# Tuning a minibinder against an ArsR family regulator

The target is an ArsR family transcriptional regulator from Chloracidobacterium.

Target sequence: MASPCSNQHQPTEREVLAAPLAWRVADIFKALGDPTRVKIIALLDAGEMCVGEMCLTLGMSQPAISSQLRLLRTLGIVSVRREGKHAYYRLADEHVRHLFHQGLAHARHDIIHDDA

Starting binder: DREQRVFQRFFDNLDEFQEALERNDEEIARRRRAAGGDEDEYEALLLLTEEEEQQILAQVLGFDPEELRILMRILARMRAASGSAAARAASSQ

Predicted starting complex, target first:
């Protein structure tokens, strides 16, 4: 008795993104999916800043800024150097910088078209 | 496999970790203001050691010492890769 179980679908011959890499890519977007972190990245794109400057610029408390910076440092997105009583942060990941710029360009397109 | 589960728990709880760091820093800032410290002094006092950060991670995420070691190894690899990417970008056109 011939079985009618032929399968018309076959796995693609295309390369499938390996699961560990897919997870890393998703994690990058999770890390960037916060407006405060995006604002910090935007400031650091222009150059190194200390925590105090970021607090004044963003109108946020030092604990609010420093905690975000520590998270970003833990993820390798920023790095820190100490000079006296100041902690200076800078972007340490050029791929994140490029992702931020692409996201910014896309967002500006939406705002321009949505101008009131 | 265990490495994946540890890493996923960390990223599923990024906001909780950030909030725990912020509460810790608020307490430090509060105590320093009561002692007469200024804002610039808070920057230096708010720089946690790696050990202190690990303790907060353990508390927030419920990681045992082995899970923490796994997480720290993964994060160290991520930071090393970021440094290599920055070096390559600096040397390109």
């Amino acid at each position: 008795m011939a079985s009618p179980c032929s399968n018309q679908h076959q796995p693609t011959e295309r390369e499938v993104l390996a699961a560990p890499l897919a997870w890393r890519v998703a994690d990058i977007f999770k890390a960037l999916g916060d407006p405060t972190r995006v604002k910090i990245i935007a400031l650091l794109d222009a150059g190194e800043m200390c925590v105090g400057e970021m607090c004044l610029t963003l109108g946020m408390s030092q604990p609010a800024i420093s905690s975000q910076l520590r998270l970003l440092r833990t993820l390798g997105i920023v790095s820190v150097r100490r000079e006296g009583k100041h902690a200076y942060y800078r972007l340490a990941d050029e791929h994140v910088r490029h992702l931020f710029h692409q996201g910014l360009a896309h967002a500006r397109h939406d705002i321009i078209h949505d101008d009131a | 496999d265990r490495e994946q589960r540890v890493f996923q728990r960390f990223f599923d709880n990024l906001d909780e970790f950030q909030e725990a760091l912020e509460r810790n820093d608020e307490e430090i800032a509060r105590r320093r203001r009561a002692a007469g410290g200024d804002e610039d002094e808070y920057e230096a006092l708010l720089l946690l050691t790696e050990e202190e950060e690990q303790q907060i991670l353990a508390q927030v995420l419920g990681f045992d010492p082995e899970e923490l070691r796994i997480l720290m190894r993964i994060l160290a690899r991520m930071r090393a890769a970021s440094g290599s990417a920055a070096a390559r970008a600096a040397s390109s056109q």

All structures and outcomes here are predictions from a model, plausible but not verified by measurement.

## Binder helices 1 and 2

Problem 1. Gain, loss or no predicted change from the binder mutations Gln8→Arg and Ala44→Leu?

Solution. A predicted gain, so this variant replaces the starting design as the reference. Gln8 only grazes target Trp23 and Lys30, whereas arginine lies against Trp23 and forms a salt bridge with Asp27, despite the nearby positive Lys30. Leu44 loses alanine's backbone hydrogen bond to target Lys85 but touches both Lys85 and Arg82. Either mutation could be responsible.

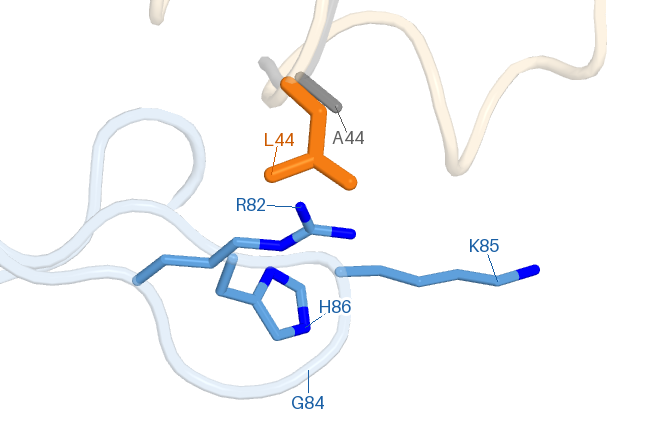
Ala44→Leu beside target Arg82, Lys85 and His86, with the old side chain gray, the new one orange and target residues blue. Each close-up shows one of several predicted models, with close polar atoms joined by dashes; the text goes by what most predictions agree on, which may be fewer bonds.

Problem 2. Would Phe7→Leu with Asp25→Asn likely compromise the binder's hold?

Solution. Unlikely; the hold is predicted to tighten, and the reference takes both mutations. Position 7 goes from brushing target Asp27 to no lasting contact. Position 25 trades a hydrogen bond to target Ser66 and a salt bridge with Arg70 for a hydrogen bond to Pro63's backbone, which an amide can donate. These contacts do not clearly explain the gain.

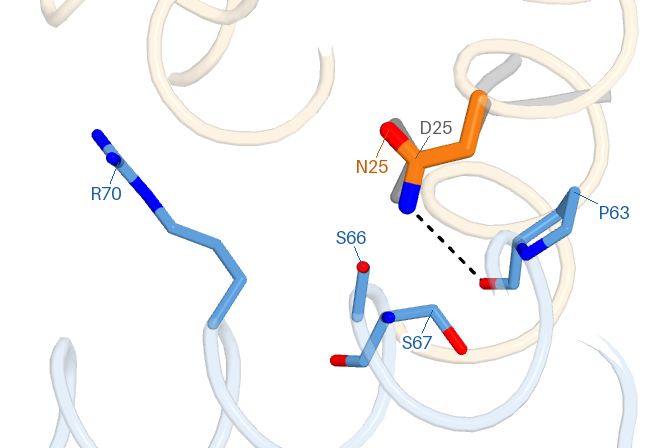
Asp25→Asn beside target Pro63, Ser66 and Arg70.

## Where helices 1 and 4 meet the target

Problem 3. Does the Phe11→Leu, Met78→Gly variant retain less predicted affinity than the reference?

Solution. Yes, far less, and the reference stands. Phe11 spans target Asp27 and Leu75, while leucine reaches only Asp27. Gly78 gives up methionine's contacts with target Arg24 and Leu75. Both mutations therefore uncover the same hydrophobic residue, a plausible cause of the loss.

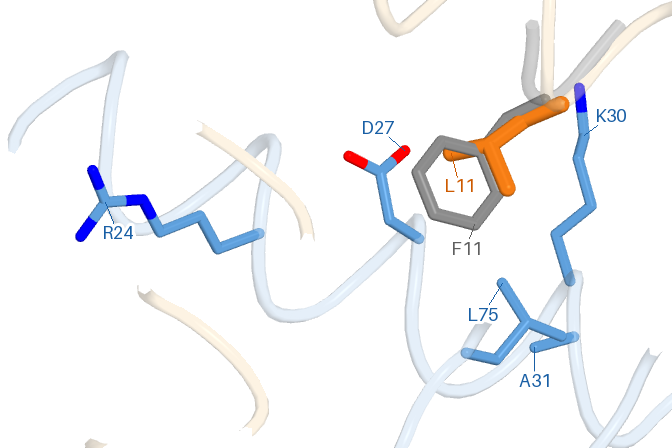
Phe11→Leu beside target Asp27 and Leu75.

Problem 4. In your opinion, do Leu14→Ala and Arg79→Leu push predicted affinity up or down?

Solution. Sharply down. Position 14, in helix 1, shrinks and touches target Leu71 instead of Ala31. In helix 4, Arg79 hydrogen-bonds to the backbone of target Thr74 and rests against Thr74 and Gly76. Leucine's side chain cannot donate that bond and only skims the area. Either change may be costly.

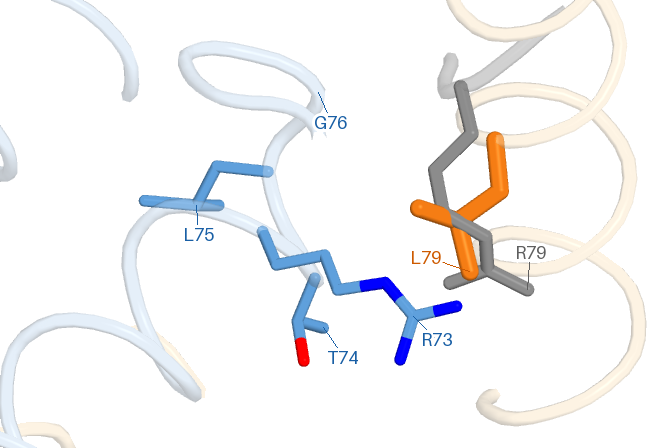
Arg79→Leu beside target Arg73, Thr74 and Gly76.

Problem 5. Is a gain, a loss or no change expected from Phe11→Ile and Glu41→Pro?

Solution. A large predicted loss. Ile11 touches target Asp27 and Lys30 but misses Leu75, as the binder's Phe10 now does too. Pro41 loses only a faint contact with target Lys85, though proline may disturb helix 2. Together with trial 3, this suggests that position 11 needs an aromatic ring's reach, although neither trial isolates it.

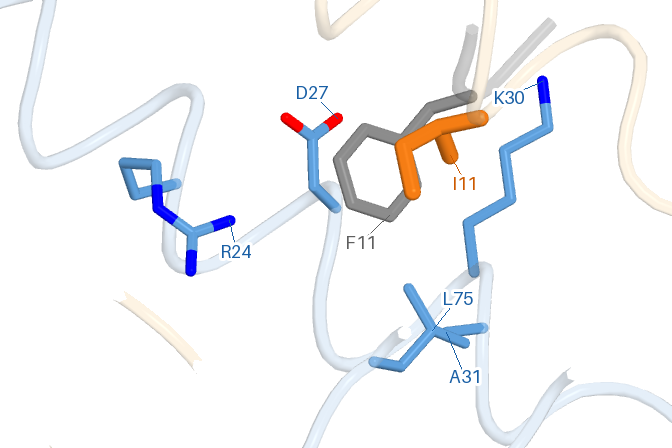
Phe11→Ile beside target Asp27, Lys30 and Leu75.

Problem 6. Would Arg8→Lys with Leu75→Ala likely weaken the binder's grip?

Solution. Yes, the model predicts a weaker grip. Lys8 keeps the charge but loses both target Trp23 and the Asp27 salt bridge, so arginine's length and flat tip may matter. The binder's Ala75 still touches target Thr74, as leucine does, but with a smaller side chain.

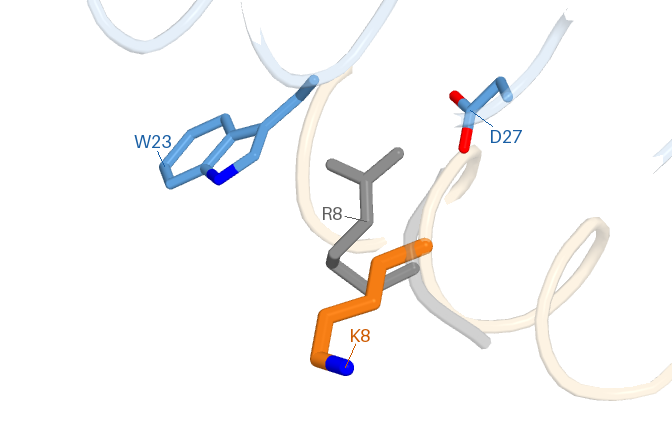
Arg8→Lys beside target Trp23 and Asp27.

## The target's arginines and the ends of helix 1

Problem 7. Does the Ala29→Gln, Leu48→Asp variant keep less computed affinity than the reference?

Solution. No, it is predicted to hold more, and it becomes the reference. Gln29 settles against target Pro63, which alanine scarcely reaches. In the loop after helix 2, position 48 exchanges its contact and backbone hydrogen bond with target Arg70 for a salt bridge with Arg82. An acid plausibly suits this basic patch, though Gln29 may share the credit.

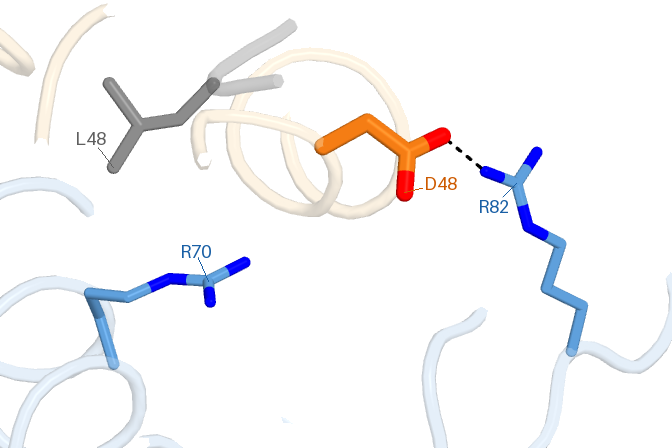
Leu48→Asp beside target Arg70 and Arg82.

Problem 8. Which way would you expect Leu7→Phe and Glu53→Arg to move affinity?

Solution. Down, by prediction. The restored Phe7 merely brushes target Arg24 and Asp27. Glu53, in helix 3, forms a salt bridge with target Arg70 and a hydrogen bond with Thr74, while Arg53 makes no lasting contact. Reversing the charge beside an arginine is the likelier cause.

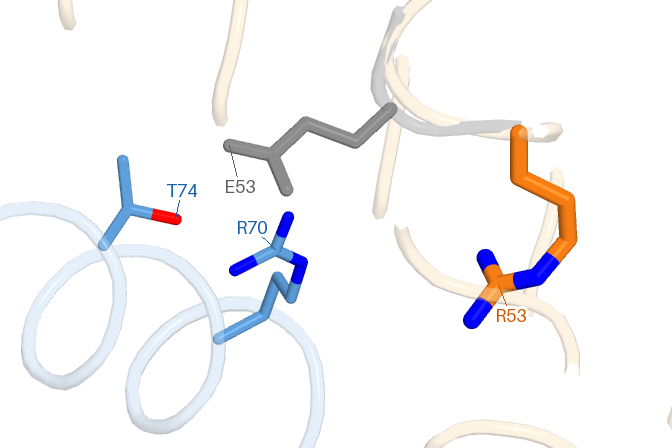
Glu53→Arg beside target Arg70 and Thr74.

Problem 9. Gain, loss or no modelled change from Arg8→Met and Glu26→Asp?

Solution. A modelled loss. Met8 preserves the contact with target Trp23 but, being uncharged, cannot pair with Asp27. Position 26 touches target Pro63 either way, while the binder's Asp38 and Asp40 lose target Lys85. As in trial 6, the missing Asp27 salt bridge may contribute.

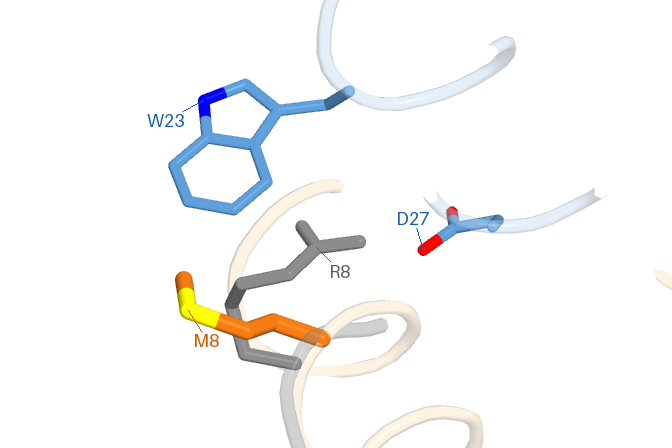
Arg8→Met beside target Trp23 and Asp27.

## Helix 2 and the middle of helix 1

Problem 10. Would Phe10→Lys with Glu43→Leu likely compromise the hold?

Solution. Yes, the predicted hold weakens greatly, and the binder shifts position. Lys10 leaves target Leu75 to pair with Asp27, while the binder's Arg8 and Asp12 lose their salt bridges. Glu43 hydrogen-bonds to target His86 and the backbones of Gly52 and Ala87, whereas leucine merely touches Val51 and Gln62. Both mutations appear to mismatch their surroundings.

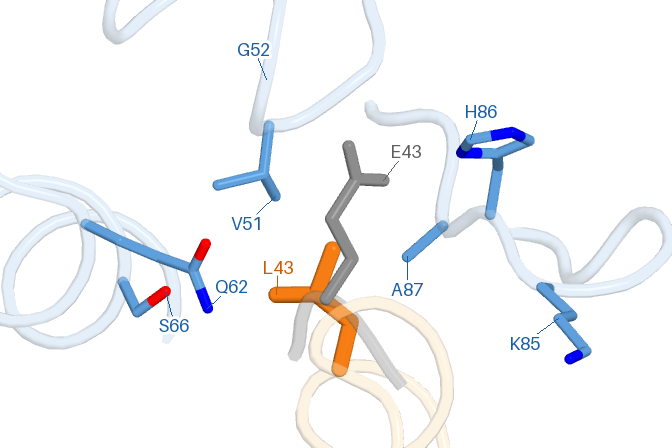
Glu43→Leu beside target Val51, Gly52, Gln62, His86 and Ala87.

Problem 11. Does the Leu21→Ser, Glu43→Asp variant retain less modelled affinity than the reference?

Solution. Yes, it is predicted to retain less. Leu21 lies against target Ser67 and Arg70, but serine touches only Ser67. Asp43 contacts target Val51 and Ala87 without any of glutamate's hydrogen bonds. The charge is unchanged, so the shorter side chain probably cannot reach those partners.

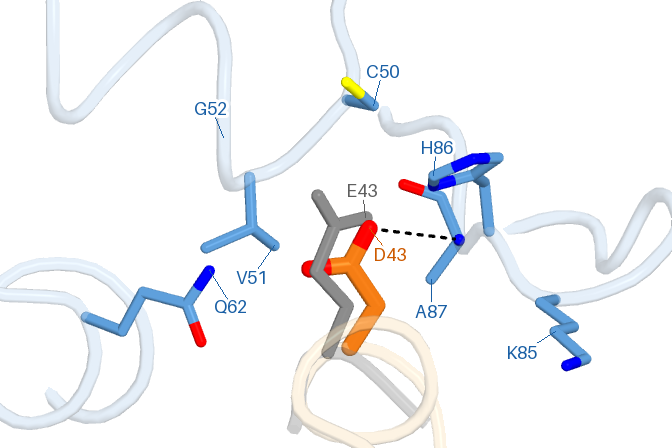
Glu43→Asp beside target Val51, Gly52, His86 and Ala87.

Problem 12. What is your view: do Glu22→Arg and Leu75→Ala raise or lower predicted affinity?

Solution. They lower it. Position 22 still touches target Ala64, and binder position 75 still touches target Thr74, so the direct contacts explain little. Farther away, the binder loses interactions with target Lys85 and His86. Leu75→Ala also appears in trial 6, but it remains untested alone.

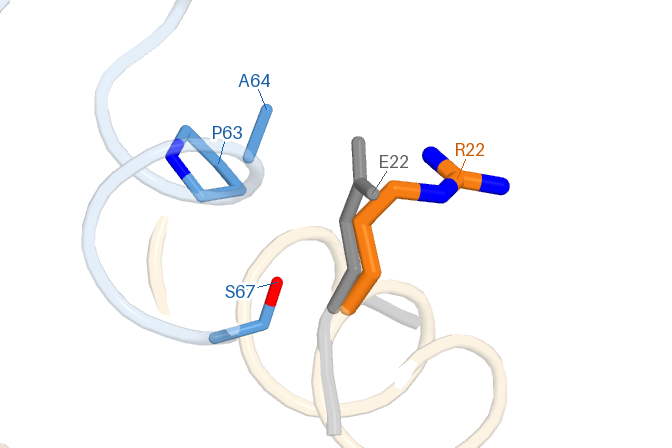
Glu22→Arg beside target Pro63, Ala64 and Ser67.

Problem 13. Do Leu21→Ser and Gln29→Tyr bring a predicted gain, a loss or no change?

Solution. A predicted loss. Ser21 stays against target Ser67 and this time hydrogen-bonds to Arg70, while Tyr29 touches target Pro63 as glutamine does. The new bond may not repay the loss of leucine's nonpolar bulk, though tyrosine could also be at fault.

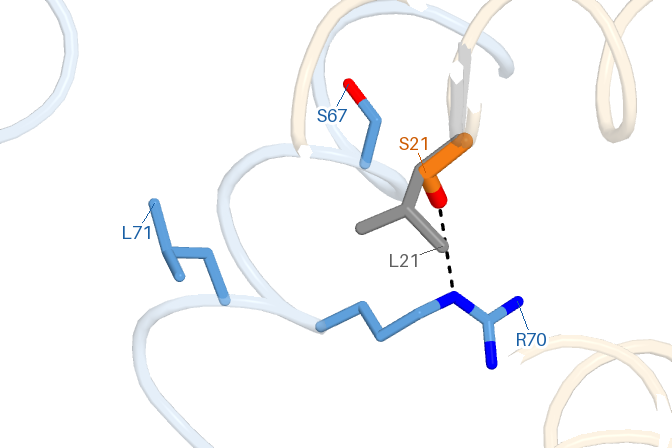
Leu21→Ser beside target Ser67, Arg70 and Leu71.

Problem 14. Would Leu21→Ile with Glu43→Gly likely loosen the binder's hold?

Solution. Yes, the computed hold loosens. Ile21 keeps both of leucine's target partners, Ser67 and Arg70. Gly43 loses all of glutamate's hydrogen bonds and only grazes target Gln62 and Ala87. Leucine, aspartate and glycine all forfeit this network, which suggests that glutamate's length and carboxylate both matter.

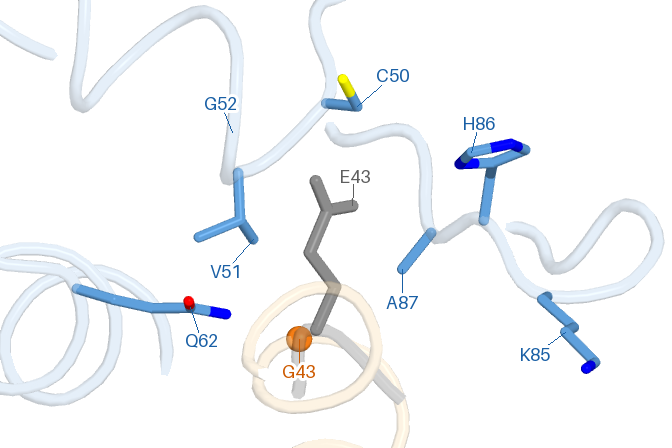
Glu43→Gly beside target Gly52, Gln62, His86 and Ala87.

## Along the target helix from Gln62 to Leu75

Problem 15. Does the Glu22→Asp, Glu50→Arg variant keep less predicted affinity than the reference?

Solution. Yes, it keeps less. Position 22 swaps contact with target Ala64 for a hydrogen bond to Ser67. Glu50, in helix 3, forms salt bridges with target Arg70 and Arg73, whereas Arg50 loses both and puts a positive charge near Arg73. As in trial 8, charge reversal is the likelier explanation.

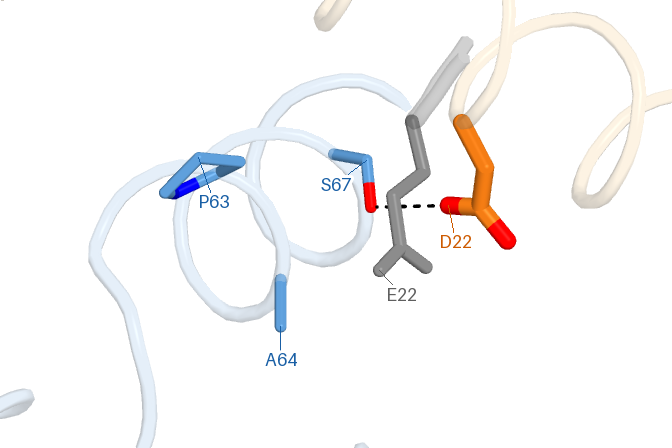
Glu22→Asp beside target Pro63, Ala64 and Ser67.

Problem 16. Would you say Phe11→Tyr and Gln18→Met push computed affinity up or down?

Solution. Down. Tyr11 keeps phenylalanine's contacts with target Asp27 and Leu75, but the binder's Arg8 loses its salt bridge. Met18 touches target Ser67, Gln68 and Leu71, yet lacks glutamine's hydrogen bond to Ser67. Broader nonpolar contact may not compensate for the lost polar bonds.

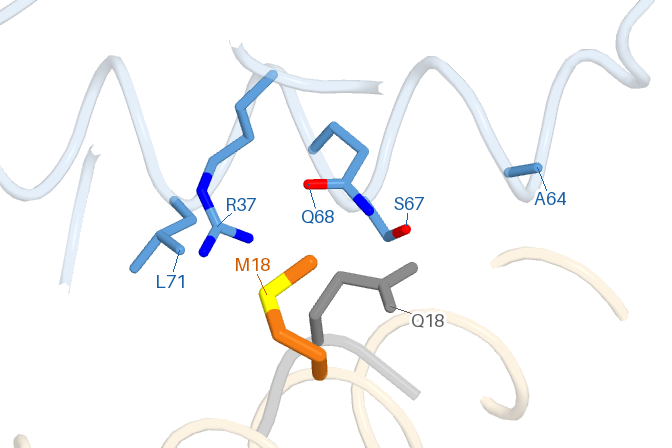
Gln18→Met beside target Ser67, Gln68 and Leu71.

Problem 17. Gain, loss or no predicted change from Leu46→Ala and Leu75→Ala?

Solution. A predicted loss. Leu46, in helix 2, covers target Gln62, Pro63 and Ser66, while alanine offers only a backbone hydrogen bond to Arg70. The binder's Ala75 still touches target Thr74, but its neighbor Arg79 lets go of that residue. Lost bulk at either position could be responsible.

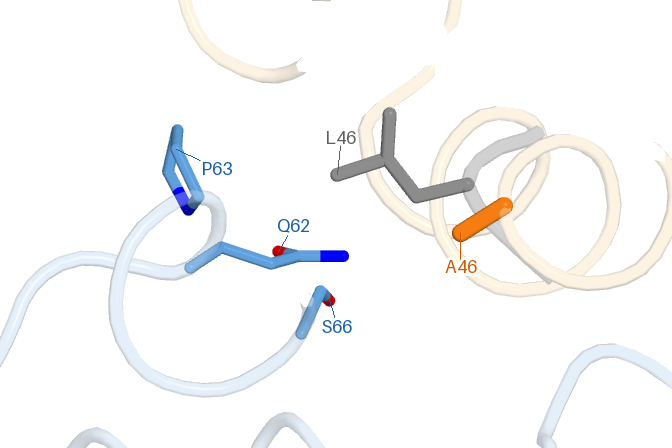
Leu46→Ala beside target Gln62, Pro63 and Ser66.

## What the target asks of a binder

The best design is the reference from trial 7, carrying Phe7→Leu, Gln8→Arg, Asp25→Asn, Ala29→Gln, Ala44→Leu and Leu48→Asp. It is predicted to bind far better than the start, and its interface is modelled with confidence.

Final binder: DREQRVLRRFFDNLDEFQEALERNNEEIQRRRRAAGGDEDEYELLLLDTEEEEQQILAQVLGFDPEELRILMRILARMRAASGSAAARAASSQ

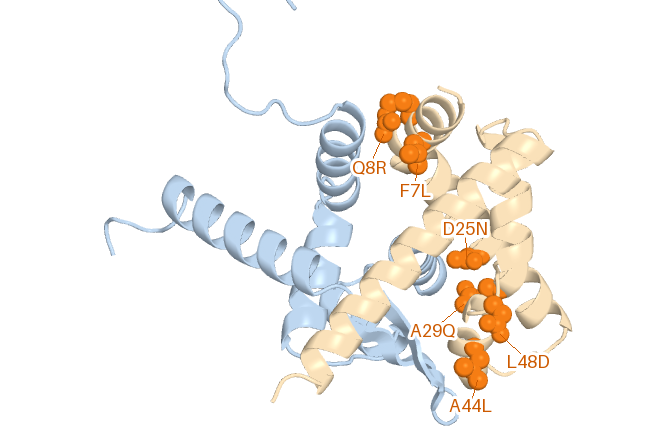
The final complex, with the target pale blue, the binder pale orange and side chains that differ from the start as orange spheres.

Because mutations come in pairs, each position's role is an inference. The predictions favor phenylalanines at binder positions 10 and 11 against target Leu75, with sizeable nonpolar side chains at 14, 21, 44, 46, 75 and 78. Among polar contacts, they favor Arg8 beside target Trp23 and Asp27, Gln18 bonded to Ser67, amides at 25 and 29 by Pro63, and Arg79 bonded to Thr74's backbone. They also favor Glu43 reaching target Gly52, His86 and Ala87, and acids at 48, 50 and 53 facing Arg82, Arg73 and Arg70.

The predictions argue against uncovering target Leu75, placing positive charges beside those arginines, or assuming that a similar residue, such as Lys8 or Asp43, will keep the same bonds.